# Tuning a minibinder against TusC

The target is the sulfurtransferase complex subunit TusC from a Porticoccaceae bacterium.

Target sequence: MTNTTHSGGPEPTDTSPEKNILLLCRSAPYGGALARETLETALAAGAMGYSVSLLFLDEGVWQLLDNQKPIAIHTKNHQAMLGALPLYEVDKLFVERSSLTQRQLNKRDINPGVTVLDTTEIKGLFQSSDCILSF

Starting minibinder sequence: SEKEEEIELLQKAVEALQNNDDDAYDAVSKYFDEFPENNGPLKRLFQRQAEYSDDPESQSGKVILFFLQDMLEKLKNQ

Predicted complex (target, then binder):
């Protein structure tokens, strides 16, 4: 008489079948191709169904300047690519707080819809990522 | 079988990229030419890799390798 088994409560060993990809966006949107390579990778991975997060840090924070700022005018095409990300279900965009403050930037200076993270939150993001690609 | 053929070509492409073989571009191109379905976004990304081939800081090769390895693993486990 074994009708008290927990067969109705299978083990919740969570092994998500899709990889969580974290892209580290470290490069400014001008002077080189790495910033564009980052966004092209995000768009392709999103289109293929991966879970994609972007973390902007270091010089990468310059990619997030609001279009109304003078310097952002020179990055208009890059802003258009950023705006396309949600169309490919890439909508987890983060920025390192210390990278902003070191450059005298704050939340008001950057694109809306980007979440500012502190050091503890970034560590959590790294730990939850299956793959980290740095640009 | 068609699956076995896909695994073979994909494996060759992955190995060529891992070893930085001179024929890596051709091996990857052959895979995409023979098995084009469902690979549109990745093929476009690979084509952009050729645009960056002279840039030593480019990460495109590592990115393509990651995706091909993941596809190969999934295909082998079907």
């Amino acid at each position: 008489m074994t009708n008290t088994t927990h067969s109705g409560g299978p083990e919740p060993t969570d092994t998500s079948p899709e990889k969580n990809i974290l892209l580290l966006c470290r490069s400014a949107p001008y002077g080189g191709a790495l910033a564009r390579e980052t966004l092209e990778t995000a768009l392709a991975a999103g289109a293929m169904g991966y879970s994609v997060s972007l973390l902007f840090l270091d010089e990468g924070v310059w990619q997030l300047l609001d279009n109304q700022k003078p310097i952002a005018i020179h990055t208009k095409n890059h802003q258009a690519m950023l705006g396309a990300l949600p169309l490919y279900e890439v909508d987890k965009l983060f920025v390192e707080r210390s990278s902003l403050t070191q450059r005298q930037l704050n939340k008001r200076d950057i694109n809306p819809g980007v979440t500012v993270l502190d050091t503890t939150e970034i560590k959590g993001l790294f730990q939850s990522s299956d793959c980290i690609l740095s640009f | 079988s068609e699956k076995e053929e896909e695994i073979e070509l994909l494996q060759k492409a992955v190995e060529a990229l891992q070893n930085n073989d001179d024929d890596a571009y051709d091996a990857v191109s052959k895979y995409f030419d023979e098995f084009p379905e469902n690979n549109g976004p990745l093929k476009r990304l690979f084509q952009r890799q050729a645009e960056y081939s002279d840039d030593p800081e480019s990460q495109s090769g590592k990115v393509i390798l990651f995706f091909l390895q993941d596809m190969l693993e999934k295909l082998k486990n079907q």

All structures and binding effects described here are predicted by computation, not measured in a laboratory.

## 1. What does Leu45Phe + Gln59Pro do?

Leu45Phe + Gln59Pro ranks lower than its parent, the best design so far, which here is the starting sequence. In binder helix 3, Phe45 keeps leucine's contacts with target Glu40 and Ala44 and adds Thr41. In helix 4, Pro59 still meets target Phe135 and gains Leu34, but proline has no amide hydrogen, and the backbone hydrogen bond to target Glu37 disappears. Binder Ser58 also lets go of Glu37. These losses may outweigh the gains, which include a hydrogen bond from binder Gln49 to target Glu40.

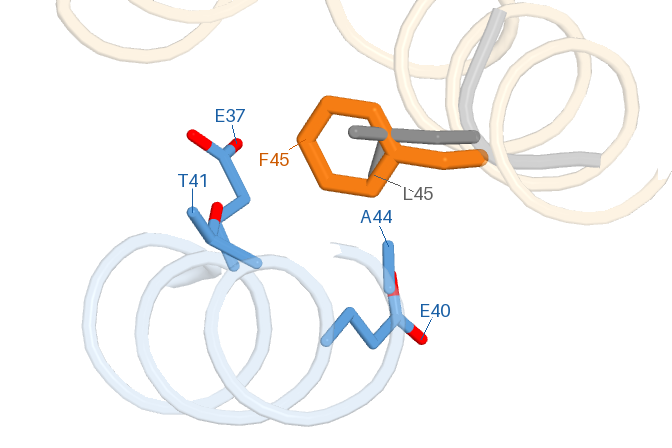
Leu45Phe, with the old side chain in gray, the new one in orange, and target Glu37, Glu40, Thr41 and Ala44 in blue. The close-ups each come from a single predicted structure, whose polar contacts are dashed; a bond that most other predictions lack is treated as absent in the text.

## 2. How does Ser58Ile + Phe67Trp + Glu73Gln fare?

Predicted affinity is far lower, and the mutant cannot be placed reliably on the target. In the parent, loop residue Ser58 hydrogen-bonds to target Glu37, which an isoleucine side chain cannot do. Phe67, in helix 4, nestles against target Ile21, Thr41, Ala45 and Tyr50, where tryptophan may be too bulky. Binder Glu73 only grazes target Lys19, making its substitution a less likely cause.

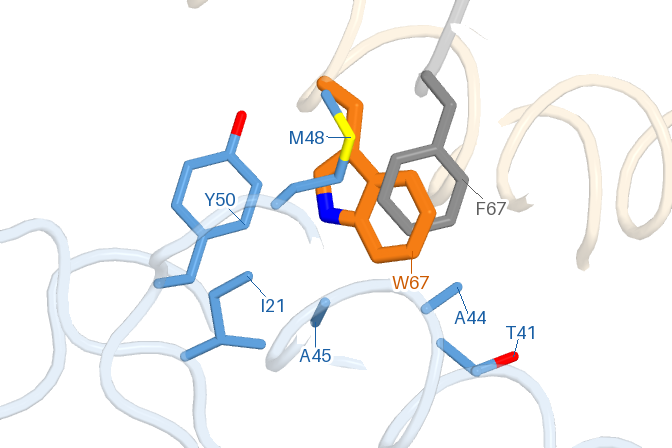
Phe67Trp among target Ile21, Thr41, Ala45 and Tyr50.

## 3. What comes of Asp55Lys + Glu73Leu?

The pair underperforms in silico. Replacing Asp55 in the binder's loop removes a negative charge near target Glu37, but Lys55 merely brushes target Ala33. In helix 4, Leu73 loses glutamate's faint contact with target Lys19. Relieving a repulsion would normally help, so the contacts do not explain this result.

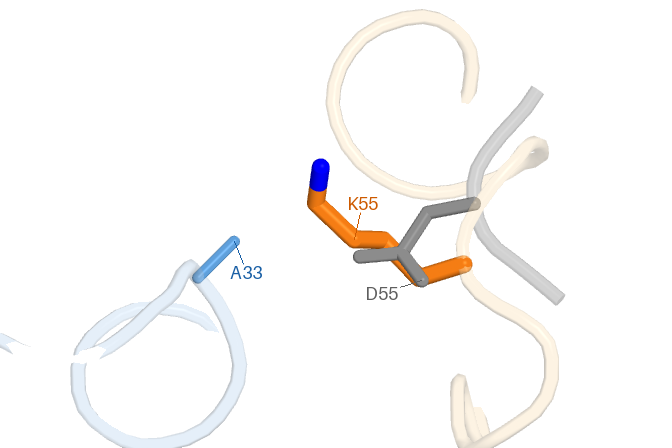
Asp55Lys near target Ala33.

## 4. Where does Tyr52Lys + Phe67Trp rank?

It ranks far lower than the parent, with no dependable bound structure. The mutant gives up Tyr52 in helix 3, which lies against target Ala33 and Glu37 and hydrogen-bonds to Glu40. Both mutants carrying Trp67 fall steeply, which suggests crowding by its larger ring system, although neither tests it alone.

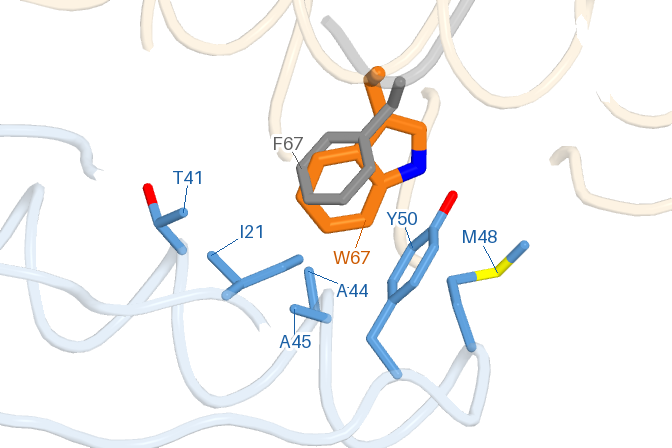
Phe67Trp with target Ile21, Thr41, Ala44, Ala45, Met48 and Tyr50.

## 5. What does Gln59Pro do alone?

By itself, Gln59Pro lowers predicted affinity. As in mutant 1, the proline rests on target Leu34 and Phe135, while target Glu37 loses its hydrogen bonds to the binder's position 59 backbone and to Ser58. Proline often suits the start of a helix, but in this parent the extra packing apparently does not repay the lost bonds.

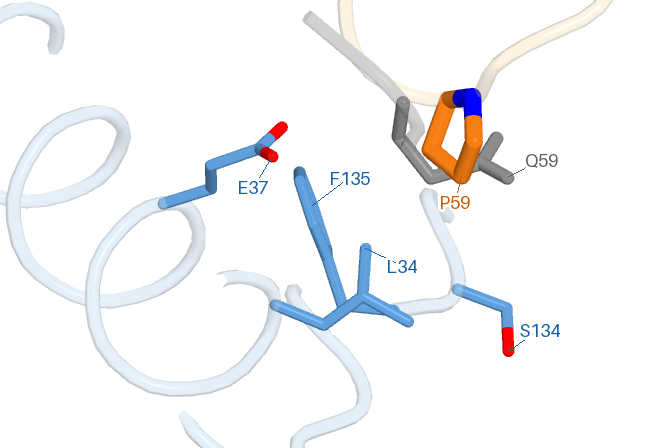
Gln59Pro beside target Leu34, Glu37, Ser134 and Phe135.

## 6. What is the effect of Val63Leu?

Val63Leu underperforms by a wide margin in silico, and no convincing complex emerges. The parent's Val63 sits in helix 4 against target Thr41 and Phe135. Leucine is also hydrophobic, but it is longer and branches farther from the backbone, so the problem is probably one of shape.

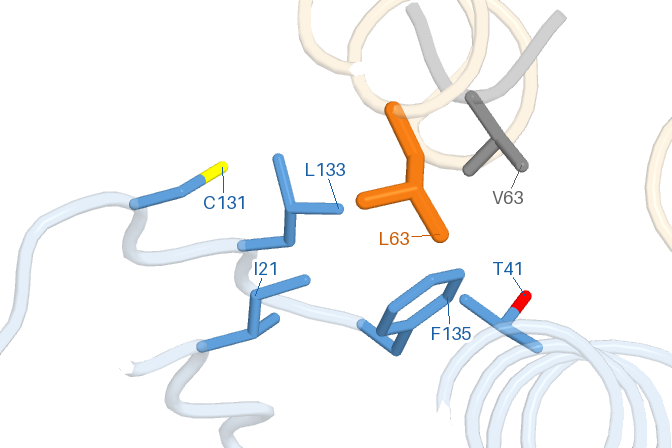
Val63Leu among target Ile21, Thr41, Cys131, Leu133 and Phe135.

## 7. How does Pro41Arg compare with the parent?

This mutant ranks lower. Pro41, in binder helix 3, touches target Ala47 and Met48. Arginine keeps Ala47 and reaches target Tyr88, packing and hydrogen-bonding there, but leaves Met48. A compact nonpolar contact may be worth more here than a hydrogen bond that requires pinning down a long, flexible side chain.

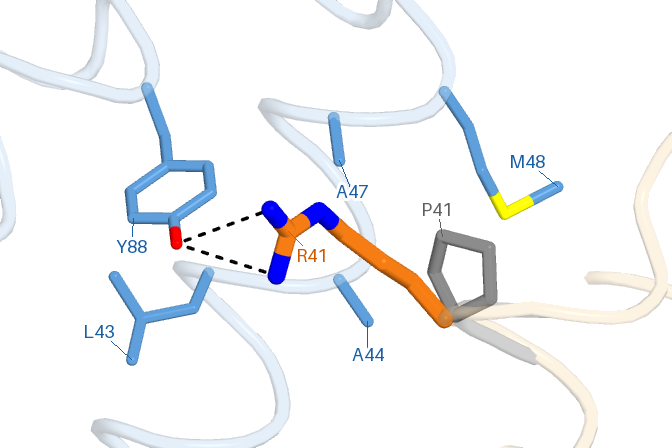
Pro41Arg with target Ala47, Met48 and Tyr88.

## 8. What happens with Leu42Gly + Arg48Asn + Asp70Glu?

Predicted affinity is much lower, and the binder's placement is uncertain. In helix 3, glycine removes the side chain that covers target Met48 and may loosen the helix, while asparagine cannot reproduce Arg48's salt bridge to target Glu40. In helix 4, glutamate keeps Asp70's charge but may overshoot target Lys19 and Tyr50. Any of the three could be responsible.

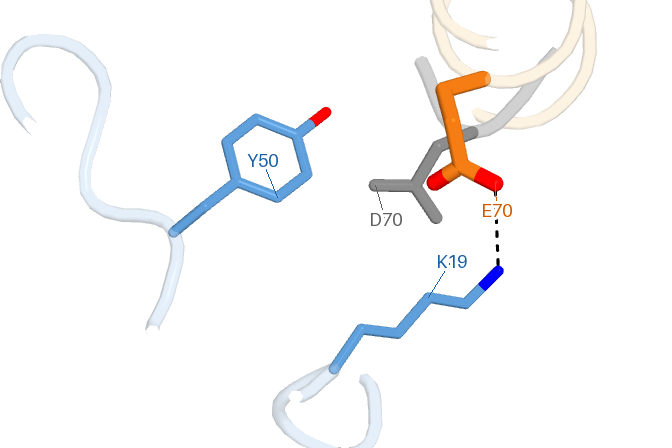
Asp70Glu next to target Lys19 and Tyr50.

## 9. What does Asp70Ser change?

Asp70Ser ranks far lower and yields no trustworthy binding geometry. The parent's Asp70 lies against target Lys19 and Tyr50, forming a salt bridge with the first and a hydrogen bond with the second. Serine is shorter and uncharged. Such a large drop from one substitution suggests that this carboxylate helps anchor helix 4.

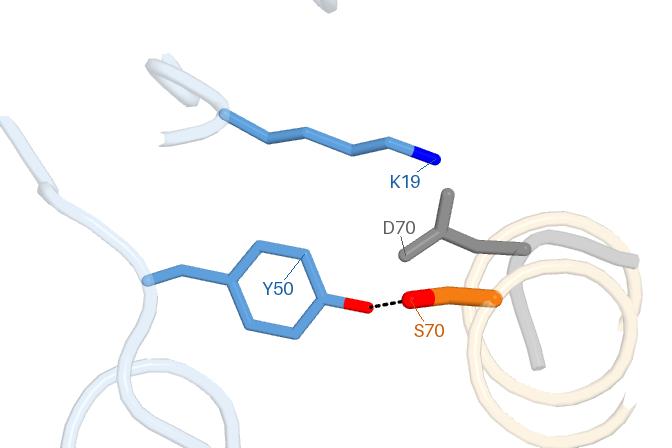
Asp70Ser with target Lys19 and Tyr50.

## 10. How does Tyr52Arg fare?

Predicted affinity is about the same, so the parent is kept. Binder Arg52 trades tyrosine's packing against target Ala33 and Glu37, and its hydrogen bond to Glu40, for a salt bridge with Glu40. It also brings a positive charge close to target Arg36. The gains and costs seem to cancel.

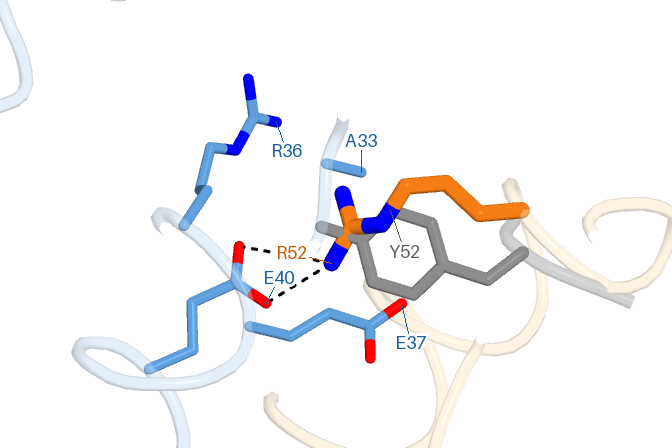
Tyr52Arg facing target Ala33, Arg36, Glu37 and Glu40.

## 11. What follows from Val63Lys?

The mutant underperforms its parent in silico. Lys63 leaves target Thr41, forms a salt bridge with Glu37 and lies along Leu133 and Phe135. The binder shifts: its Pro41 and Leu42 find new neighbors but both lose target Met48, and its Leu45 loses target Glu40. Flexible lysine may find a way out of a site too tight for leucine, at the expense of helix 3's fit.

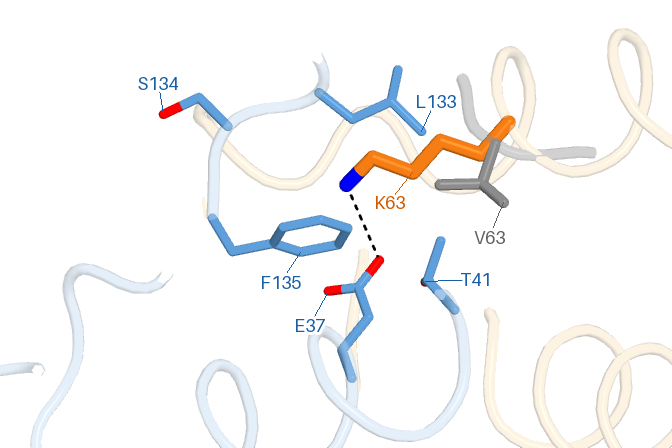
Val63Lys among target Glu37, Thr41, Leu133 and Phe135.

## 12. Where does Asp70Tyr + Lys74Asp rank?

The pair ranks far lower, without a reliable model of the complex. It removes the charges behind two salt bridges from binder helix 4: Asp70 to target Lys19, and Lys74 to target Glu18. The new Asp74 may also repel Glu18. Given mutant 9, losing Asp70 could be enough to explain the fall.

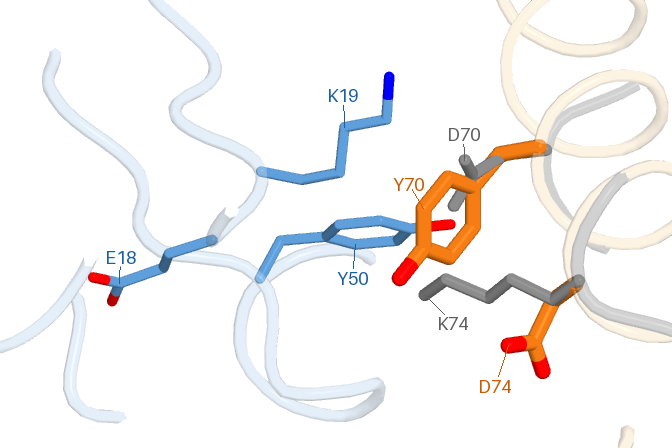
Asp70Tyr + Lys74Asp opposite target Glu18, Lys19 and Tyr50.

## 13. What does Gly40Glu + Gln59Pro + Ser60Ala do?

This mutant outperforms the parent in silico, and all three substitutions carry forward. Position 40, in binder helix 3, has no lasting target contact before or after. Pro59 stays on target Phe135, but binder positions 58, 59 and 60 all lose their hydrogen bonds to target Glu37. Elsewhere, binder Asn39, Val63 and Phe66 gain contacts with target Met48, Leu133 and Tyr50, respectively, and binder Asp55 is no longer near the like charge of Glu37.

Because Gln59Pro alone ranks lower, Glu40, Ala60 or both must tip the balance. The binder may settle into better nonpolar packing, though the contacts do not establish a cause.

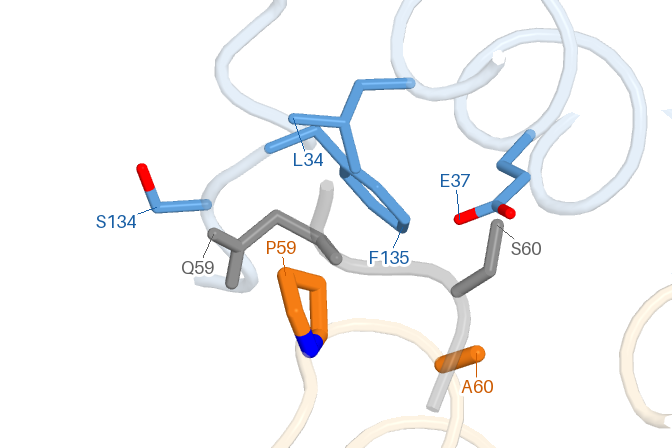
Gln59Pro + Ser60Ala beside target Leu34, Glu37, Ser134 and Phe135.

## 14. What is the effect of Phe67Ile?

Predicted affinity is higher, and this mutant becomes the parent. Ile67 keeps phenylalanine's contacts with target Ile21, Ala45 and Tyr50 while giving up Met48. Along helix 4, binder Pro59, Ala60 and Lys62 now press against target Ser134, Glu37 and Leu133, respectively, although some contacts vanish, including binder Val63 with target Phe135. A smaller hydrophobic side chain may let the helix seat more snugly, an idea consistent with the Trp67 mutants.

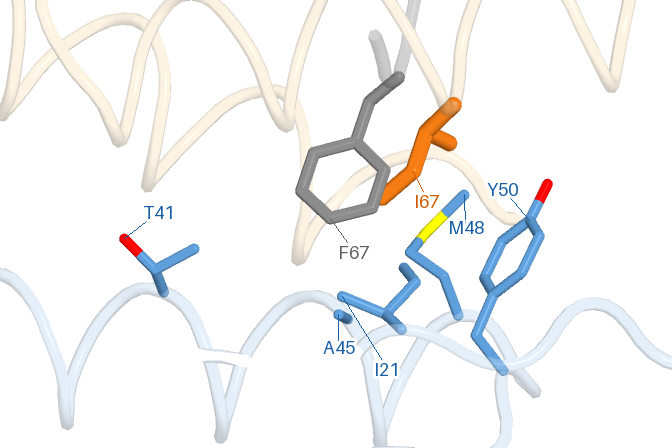
Phe67Ile among target Ile21, Thr41, Ala45, Met48 and Tyr50.

## 15. How does Tyr52Arg + Lys74Arg compare with the parent?

It ranks higher, and both substitutions are kept. In this parent, Tyr52 has no stable target contact and Lys74 only skims target Tyr50. Arg52 makes a salt bridge with target Glu40, again near Arg36. Arg74 lies against target Ser16 and Pro17 and hydrogen-bonds to Tyr50 and the backbone of Thr15, a role suited to arginine's reach and multiple donors.

It is tempting to credit Arg74, since Tyr52Arg is neutral in mutant 10. But there arginine displaces a tyrosine with contacts to lose, so here either substitution could contribute.

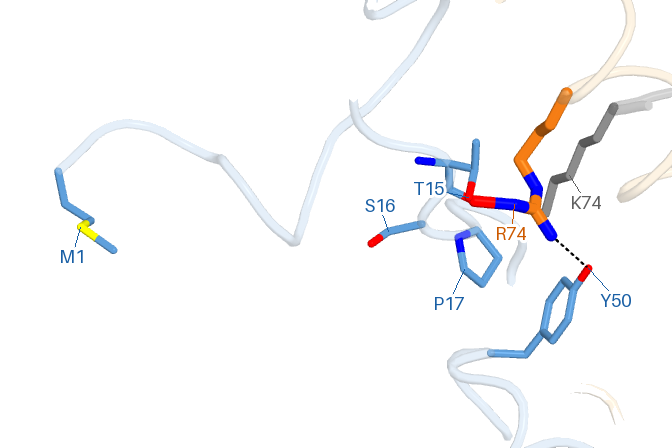
Lys74Arg with target Thr15, Ser16, Pro17 and Tyr50.

## 16. What comes of Leu42Tyr + Arg48Tyr + Lys62Leu?

The mutant heavily underperforms in silico, its bound position is unresolved, and the parent stays. In that parent, Leu42 contacts target Met48, Arg48 scarcely reaches target Glu40, and Lys62 leans on target Leu133. Two aromatic rings may crowd helix 3, and leucine may not reproduce lysine's fit in helix 4, but the effects cannot be separated.

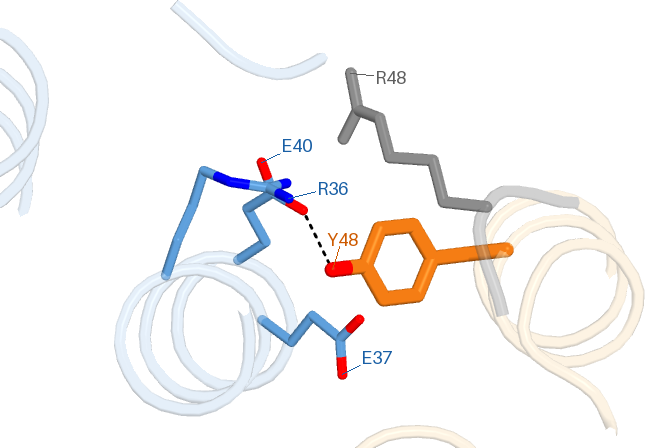
Arg48Tyr near target Arg36, Glu37 and Glu40.

## The final design

The best design is mutant 15, which ranks far higher than the start and has a confidently predicted interface. It carries Gly40Glu + Tyr52Arg + Gln59Pro + Ser60Ala + Phe67Ile + Lys74Arg.

Final sequence: SEKEEEIELLQKAVEALQNNDDDAYDAVSKYFDEFPENNEPLKRLFQRQAERSDDPESPAGKVILFILQDMLERLKNQ

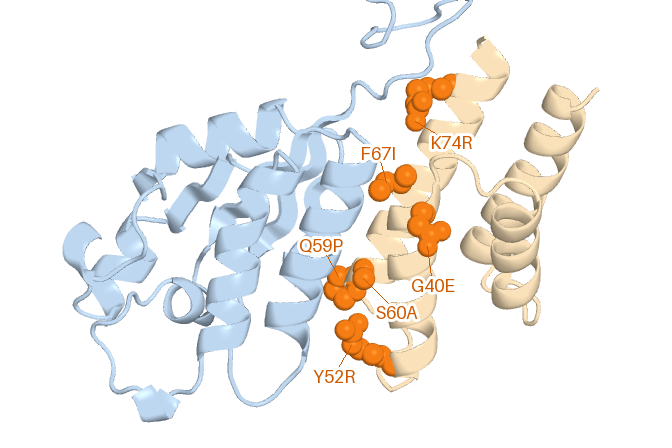
The final complex, with the target in pale blue, the binder in pale orange and the side chains that differ from the start as orange spheres.

## What TusC wants from a binder

The predictions favor a nonpolar center built from modestly sized side chains. On binder helix 3, Pro41 and Leu42 cover target Met48, while Leu45 meets target Glu40, Thr41 and Ala44. On helix 4, Val63 fits against target Thr41 and Leu133, and Ile67 against target Ile21, Ala45 and Tyr50. Beside them, binder Phe66 spreads over target Lys19, Ile21, Asp130 and Cys131.

Around this center, they favor well-placed polar groups: binder Asp70 at target Lys19 and Tyr50, Arg74 at the target's Thr15 to Pro17 loop, and Arg52 at target Glu40, with the arginines supported as a pair. Binder Ser58 again hydrogen-bonds to target Glu37 in the final model. The neighboring Pro59 is favored only in the company of binder Glu40 and Ala60.

The predictions argue against replacing binder Asp70, lengthening Val63 or putting arginine at position 41, and less directly against tryptophan at 67. Above all, they disfavor buying a new salt bridge or hydrogen bond at the cost of nonpolar packing that already fits.